Side-chain requirements of an antibody site on acetolactate synthase

The site on this Xanthocytophaga acetolactate synthase posed a problem of mixed chemistry. Its strands, with an adjoining helix and loop, presented aliphatic and aromatic side chains among carboxylates and polar backbone groups. A binder had to cover the nonpolar patches without leaving their polar neighbours stripped of water and unpaired. All structures and binding effects described here were computed rather than measured.

Target sequence: METQHTFSLIYARKPGILIRVALVLERRGYTIESMNTSPYDSNPDFWEMMLTTEGDPAKLEQVTRQLAKLIDVFAVQVLREVYC

Starting antibody Fv: VH: EVQLVQSGAEVKKPGESLKISCKGSGYRFALYFLGWVRQMPGKGLEWMGIIYPLISQTRYSPSFQGQVTISADKSISTAYLQWSSLKASDTAMYYCARVTYPGRSYAIDIWGQGTMVTVSS VL: DIQMTQSPSTLSASVGDRVTITCRASQSISKHLAWYQQRPGKAPKLLIYKASILQSGVPSRFSGSGSGTEFTLTISSLQPDDFATYYCQHFVIRSSWTTFGQGTKVEIK

The two are predicted to dock like this:
């Protein structure tokens, strides 16, 4: 059963980061419902990405691990799970 | 209910080893940062370091690098703080702390009850 | 590194008083600041996150304000349970560690 998962990523804004994030999700069958990115604070090197996705909860730890291992990603948090 | 439950108080002598624990329940333990905070008697809060249990990634504040070991066993939802050789100056209250991202800002939303460690001759 | 400096270090007040505690950051931290209360002999608890948002279950007499480098915690009418030590805190995201202020002890006059 697929459920909604919201991820928060704190990352350095480098070429290719958005594509790499999307690949992690798509390879695990997670559908991106929304992606919002904006500066995190007054330091221009740090950005926040909010991802709302739908996918198999059995894969949540694997997806989160792969996101956390991406170069230039400093932090990943899973904020809330909502079942569909 | 989300809880962090720490191991009991310890009385030790200088030079002894010690490992204290923090068990999380009521949430997906591996997916949240967990930190350790020292409070020496009559003093303020000092950050020691953090672990992301999912990938066993640790980071220490500079004052504690090489002084303690932070670890976790995600299969039993438990984090650890460990000394190989205690000193009298390690006498303090130790808290574990769950770090979360409420309102798009990091904060400690759940604290353990604390573990008092006393190191004396 | 970011330093957090609280003032005053100790404050004497009576029940019913309006109390204001200040926290200053050595660099701009936007609104990424939290406040904690620690009653004697107890673990700290979260009061306010993101400078001004009350944690669930925290009485409305507590409020926070500020952005950038200067932040305040206000207790509009001090109650007996509010005699405690208060800490501000900023999480240093790049290194995944936090910086606490030195604390402000609120004592009965």
């Amino acid at each position: 059963m697929e459920t909604q998962h919201t991820f928060s990523l704190i990352y350095a804004r480098k070429p290719g980061i958005l594509i790499r994030v999307a690949l992690v999700l798509e390879r695990r069958g997670y559908t991106i419902e929304s992606m919002n990115t904006s500066p995190y604070d007054s330091n221009p090197d740090f950005w926040e990405m909010m991802l709302t996705t739908e996918g198999d909860p059995a894969k949540l730890e694997q997806v989160t691990r792969q996101l956390a291992k991406l170069i230039d990603v400093f932090a990943v948090q899973v904020l809330r799970e909502v079942y569909c | 209910e989300v809880q962090l439950v720490q191991s009991g108080a310890e009385v030790k002598k200088p030079g002894e080893s010690l490992k204290i624990s923090c068990k999380g329940s009521g949430y997906r333990f591996a997916l949240y940062f967990l930190g350790w905070v020292r409070q020496m008697p009559g003093k303020g809060l000092e950050w020691m370091g953090i672990i992301y249990p999912l990938i066993s990634q640790t980071r220490y504040s500079p004052s504690f690098q090489g002084q303690v070991t932070i670890s976790a066993d995600k299969s039993i939802s438990t984090a650890y703080l460990q000394w190989s050789s205690l000193k009298a100056s390690d006498t303090a209250m130790y808290y574990c702390a769950r770090v979360t991202y409420p309102g798009r800002s990091y904060a400690i939303d759940i604290w353990g009850q604390g573990t008092m460690v006393t190191v004396s001759s | 590194d970011i330093q957090m400096t609280q003032s005053p270090s100790t404050l004497s007040a009576s029940v019913g008083d309006r109390v204001t505690i200040t926290c200053r950051a050595s660099q701009s931290i936007s609104k990424h600041l939290a406040w904690y209360q620690q009653r004697p002999g107890k673990a700290p608890k979260l009061l306010i996150y993101k400078a001004s948002i009350l944690q669930s279950g925290v009485p409305s007499r507590f409020s926070g304000s500020g952005s950038g480098t200067e932040f305040t915690l206000t207790i509009s009418s001090l109650q007996p349970d509010d005699f405690a030590t208060y800490y501000c805190q900023h999480f240093v995201i790049r290194s995944s560690w936090t910086t606490f202020g030195q604390g402000t002890k609120v004592e009965i006059k």

Residues are numbered sequentially along each chain, without an antibody numbering scheme. Binder residues are marked HC (heavy chain) or LC (light chain), and unmarked residues belong to the target. Each round was compared with the baseline, the best design up to that point.

In the starting model, HC L54 and HC I55 lay against the target helix around R65, while HC Y32, HC F33 and HC Y52 met the strand running through Q77. HC R28 and HC R104 formed salt bridges with E81 and E48. The light chain covered I10, Y40, D41 and F46.

In round 1, the HC F33E and HC L54M variant was expected to bind far less tightly than the baseline. It could not be placed reliably on the target. HC F33 had rested on A75, and HC L54 on E61, T64 and R65. Burying a carboxylate beside alanine may have been costly, as may exchanging leucine for the more flexible methionine.

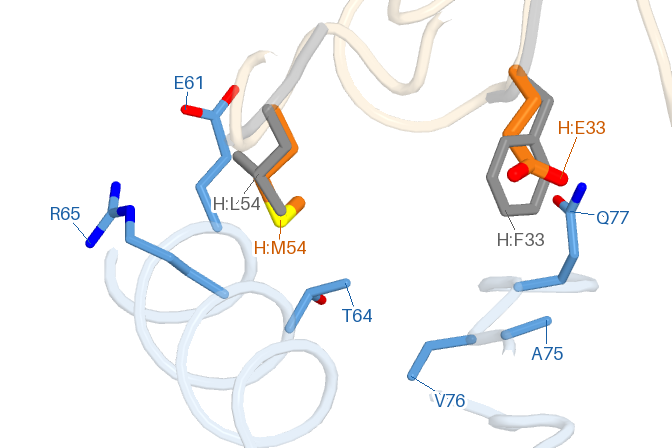
HC F33E and HC L54M overlaid on the earlier pose near target A75, E61, T64 and R65, with old side chains gray, new ones orange and target residues blue. Only one of the repeated predictions is pictured each time, with dashes for its possible hydrogen bonds; the description keeps to bonds found in a majority of the models.

The round 2 variant, HC L54G with LC S30P, was predicted to bind much worse. No dependable binding mode emerged. Glycine removed the side chain that had covered the helix, and proline constrained the loop where LC S30 had met D41. Either could have been responsible.

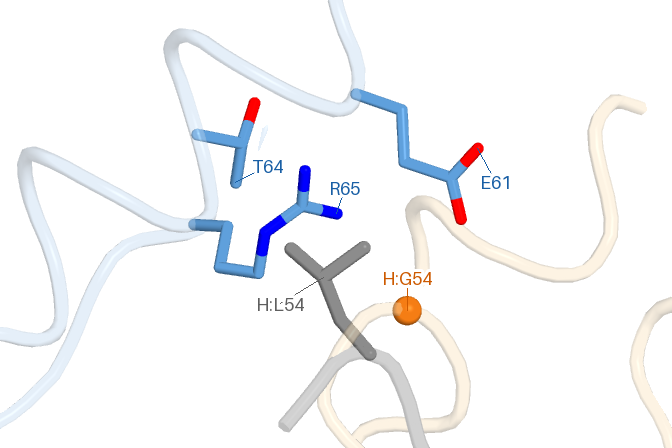
HC L54G beside target E61, T64 and R65.

With HC A30P and LC I93V in round 3, predicted affinity was far higher, and this design became the baseline. The smaller LC V93 kept the contact with I10 and added Y40, whereas HC P30 lost the alanine's marginal contact with E61. The heavy chain also shifted along the strand: HC F33 moved from A75 to Q77, and HC Y52 moved its hydrogen bond from the backbone of V76 to that of V78. A stiffer loop or a closer fit around valine might explain this reseating.

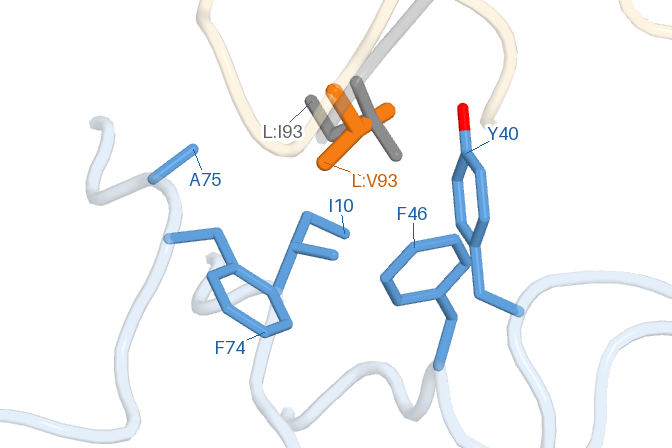
LC I93V among target I10, Y40 and F46.

Round 4 combined HC F33R with HC Y52L, giving a binder that was modelled as far looser. Its position on the target was uncertain. Both original rings had lain against Q77, and leucine could not reproduce the tyrosine's hydrogen bond to V78. Flat aromatic faces may have suited this strand better than a flexible cation and a branched aliphatic group.

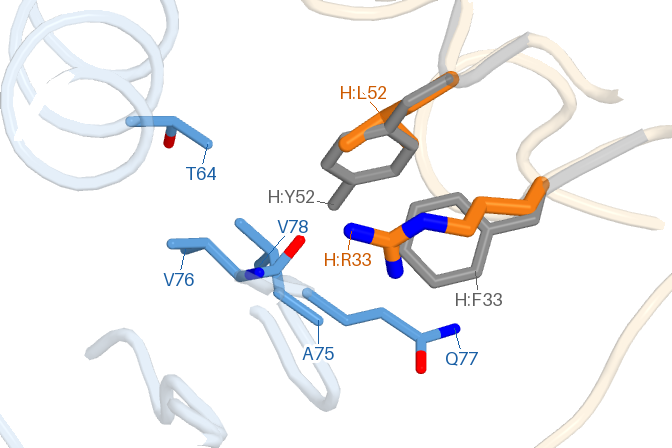
HC F33R and HC Y52L superimposed on the earlier pose near target Q77 and V78.

When HC L54S and LC S28T were applied in round 5, binding was predicted to weaken sharply. The model settled on no reliable arrangement. LC S28 had only grazed S42, whereas HC L54 had covered E61 and T64, so the loss of leucine's nonpolar bulk was the more plausible cause.

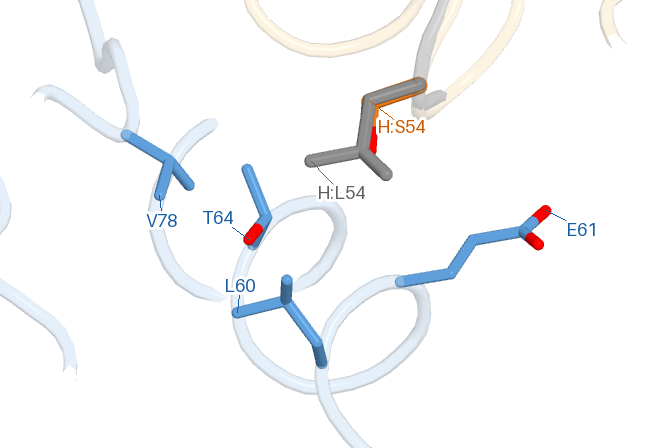
HC L54S superimposed on the earlier pose near target E61 and T64.

The HC Y32S and HC L54R variant of round 6 was expected to bind far more weakly. It too lacked a trustworthy pose. HC Y32 had been only loosely in contact with Q77, although its ring may have supported the loop. Arginine might in principle have paired with E61, but the result suggested that opposite charge was no substitute for leucine's fit.

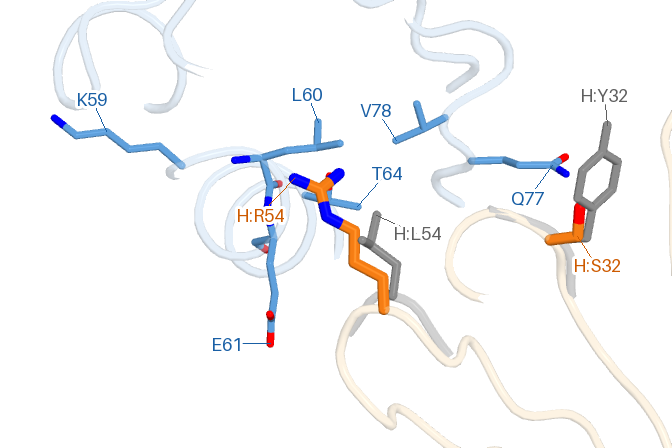
HC Y32S and HC L54R overlaid on the earlier pose near target E61, T64 and Q77.

In round 7, the LC S30D and LC T98A variant was predicted to bind better, and both mutations were carried forward. LC D30 remained against D41 and gained a hydrogen bond to the backbone of S42, which may have outweighed the proximity of like charges. LC residue 98 made no persistent target contact before or after, so any contribution from it was presumably indirect.

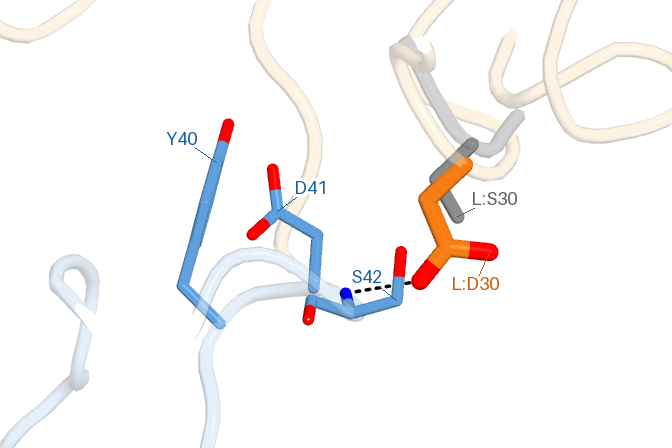
LC S30D beside target Y40, D41 and S42.

For HC R28T with LC S96K in round 8, computed affinity was lower. The threonine lost the salt bridge to E81 and merely brushed R80. LC K96, replacing a serine with no lasting contact, hydrogen-bonded to the backbone of F74, while HC R59 lost its own bond to that backbone. The lysine may simply have displaced an existing donor, and the cost could not be assigned to either mutation alone.

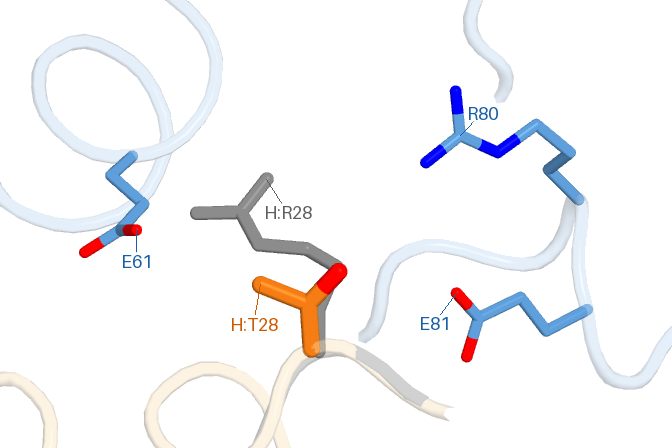
HC R28T near target R80 and E81, with the old binder overlaid on the new pose.

Round 9 paired HC R59Y with LC R94G, and the binder was expected to be much looser. HC Y59 lost the hydrogen bond to F74, while LC G94 gave up a salt bridge with D45 and nearly all contact with F46 and F74. HC Y52 also lost its hold on Q77 and V78. Removing the long arginine from the target's phenylalanines may have unsettled the wider interface.

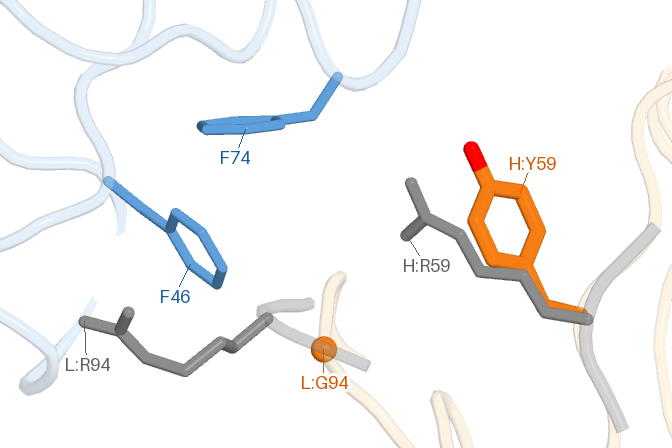
HC R59Y and LC R94G near target F46 and F74, with the old binder overlaid on the new pose.

When HC F33K and HC Y52F were introduced in round 10, the association was expected to weaken greatly. No convincing complex was obtained. Phenylalanine kept a ring for Q77 but lacked the hydroxyl that presumably bonded to V78. Lysine, however, again put a charge in place of HC F33, so the hydroxyl's value was not isolated.

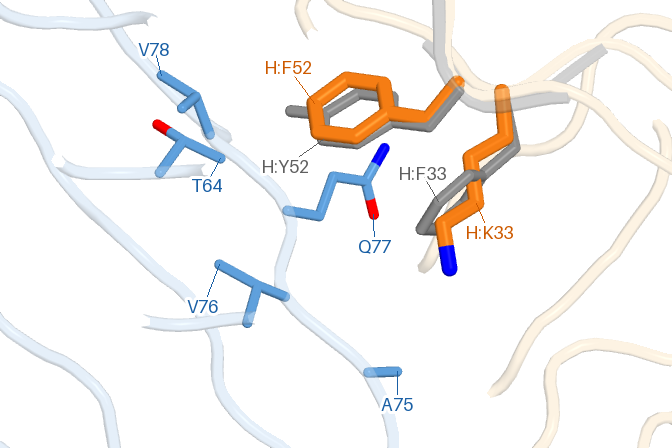
HC F33K and HC Y52F superimposed on the earlier pose near target Q77 and V78.

The round 11 variant, HC L54I with HC S105E, was predicted to bind far less tightly. Isoleucine kept the leucine's contacts with L60 and E61 but lost T64, suggesting that the position of the branch mattered. HC E105, like the serine, only skimmed Y40, yet added negative charge near an acidic surface. LC H32 switched its hydrogen bond from the Y40 backbone to D41, and LC D30 came unfavourably close to that same carboxylate.

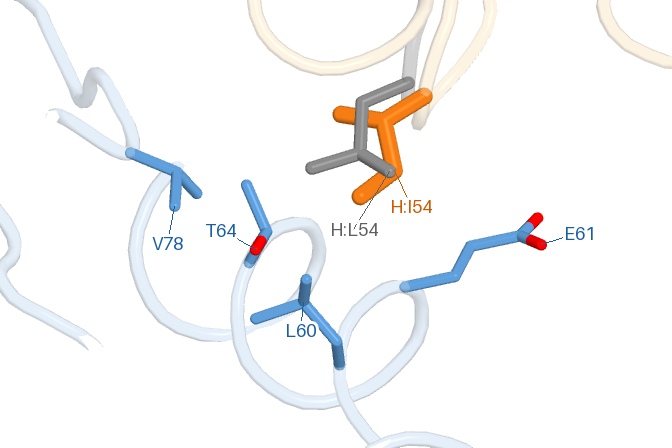
HC L54I beside target L60, E61 and T64.

In round 12, the HC Y52H and HC R104N variant was computed to bind far worse. Its placement was unreliable. Histidine may have been too short to reach the V78 backbone, while asparagine lacked the charge and length with which arginine had paired with E48 and lain against M50.

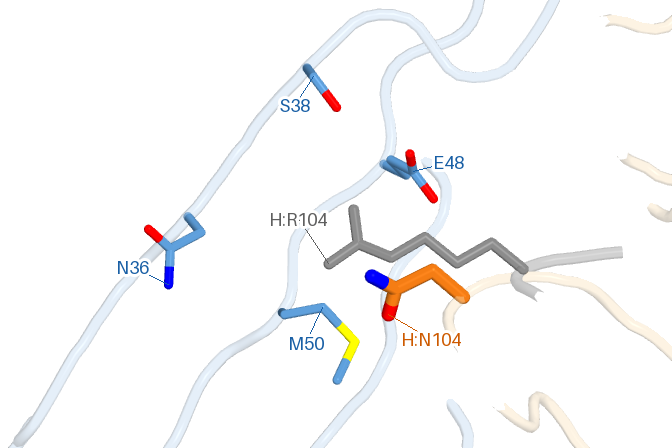
HC R104N near target E48 and M50.

With HC Y106F and LC R94H in round 13, modelled affinity was far lower. HC F106 sat more closely against Y40 and Q77, and LC H94 added I10 and Y40 to its contacts with F46 and F74. However, the salt bridge to D45 disappeared, and HC Y52 slid back from V78 to V76. The added packing seemingly came at the expense of a better seating on the strand.

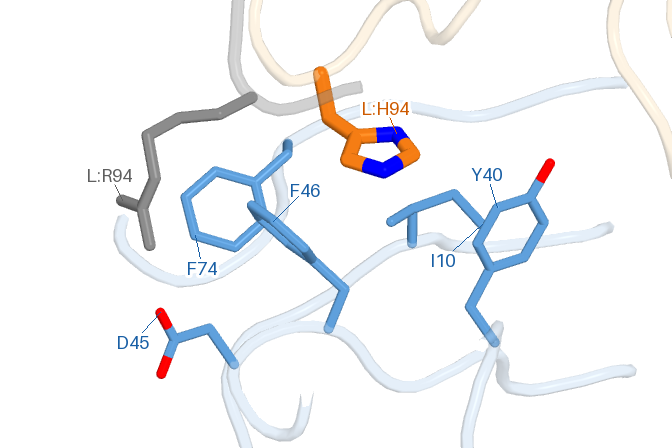
LC R94H among target I10, Y40, D45, F46 and F74.

Round 14 introduced LC H32F and LC S96H, yielding a binder that was predicted to be much weaker. LC F32 still lay against Y40 and D41 but could not make histidine's hydrogen bonds to Y40, possibly leaving polar groups unpaired. LC H96 took over the F74 backbone from HC R59, as lysine had, and HC F33 lost contact with Q77.

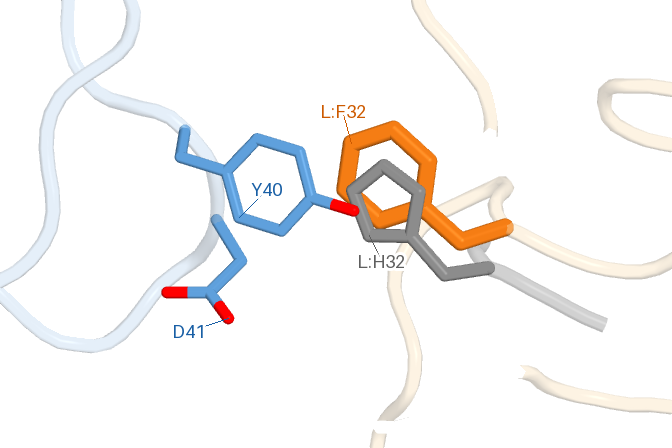
LC H32F beside target Y40 and D41.

When HC R28T and HC G103A were applied in round 15, binding was predicted to strengthen, and the variant became the baseline. Neither new residue touched the target consistently. The E81 salt bridge and the HC R59 bond to F74 were lost, as in round 8, so neither appeared essential. HC L54 now reached V78, the HC T100 backbone bonded to Q77, and HC P102 replaced HC Y101 against S8. Alanine may have steadied the third heavy-chain loop in this arrangement, and comparison with round 8 pointed to the partner mutation as the deciding factor.

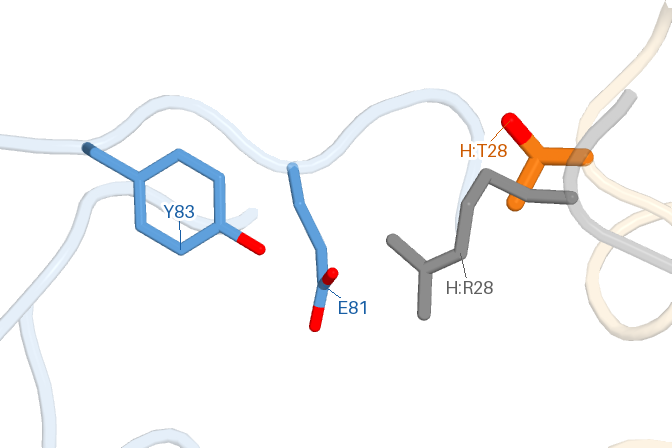
HC R28T near target E81 and Y83.

The HC P102L and LC D30S variant of round 16 was expected to bind much less tightly. Proline had nestled among S8, I10, Y40 and E48, whereas leucine made no stable contact. The HC T100 bond to Q77 vanished, and HC Y106 left I10 and Y40. LC S30 relieved the like-charge approach to D41 and HC R104 regained its bridge to E48, but these changes apparently could not offset the altered loop.

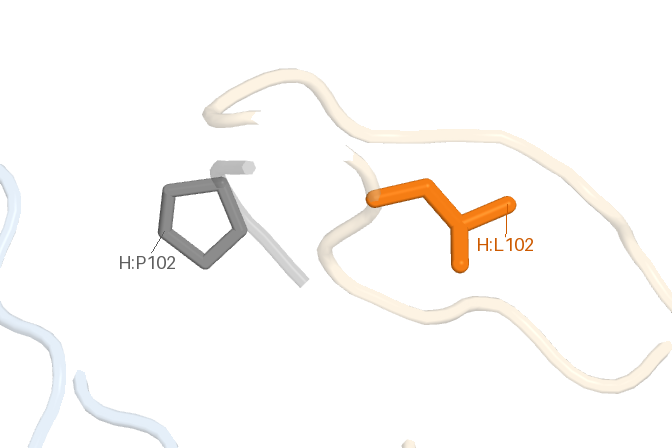
HC P102L with the old binder overlaid on the new pose, and no target residue near enough to be drawn.

The best design overall was that of round 15, predicted to bind far better than the start through a confidently modelled interface. It carried HC R28T, HC A30P, HC G103A, LC S30D, LC I93V and LC T98A.

Final sequence: VH: EVQLVQSGAEVKKPGESLKISCKGSGYTFPLYFLGWVRQMPGKGLEWMGIIYPLISQTRYSPSFQGQVTISADKSISTAYLQWSSLKASDTAMYYCARVTYPARSYAIDIWGQGTMVTVSS VL: DIQMTQSPSTLSASVGDRVTITCRASQSIDKHLAWYQQRPGKAPKLLIYKASILQSGVPSRFSGSGSGTEFTLTISSLQPDDFATYYCQHFVVRSSWATFGQGTKVEIK

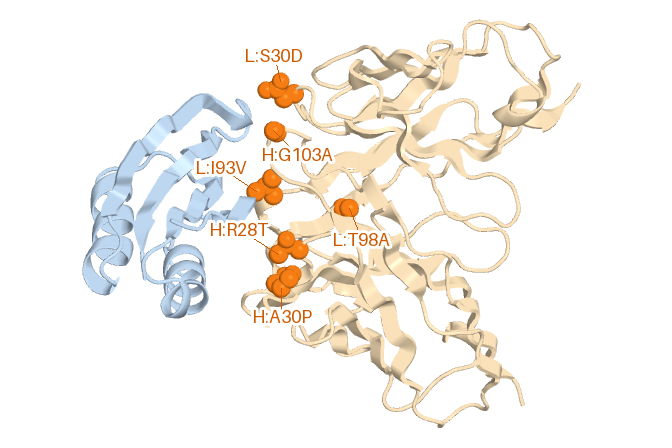
The final complex, with the target pale blue, the binder pale orange and the mutated side chains as orange spheres.

Although every mutation was tested in a pair, the predictions consistently favoured aromatic HC F33 and HC Y52 over Q77, with the tyrosine bonding to the V78 backbone, and leucine at HC 54 against T64 and V78. The patch around I10 and Y40 suited compact HC P102 and LC V93, alongside HC Y106 and a hydrogen-bonding LC H32. The long LC R94 was preferred over F46 and F74. The predictions disfavoured charge at HC 33, any tested replacement of HC Y52, HC L54 or LC R94, and larger residues at LC 96. Overall, they favoured close packing and satisfied backbone groups over preserving every salt bridge.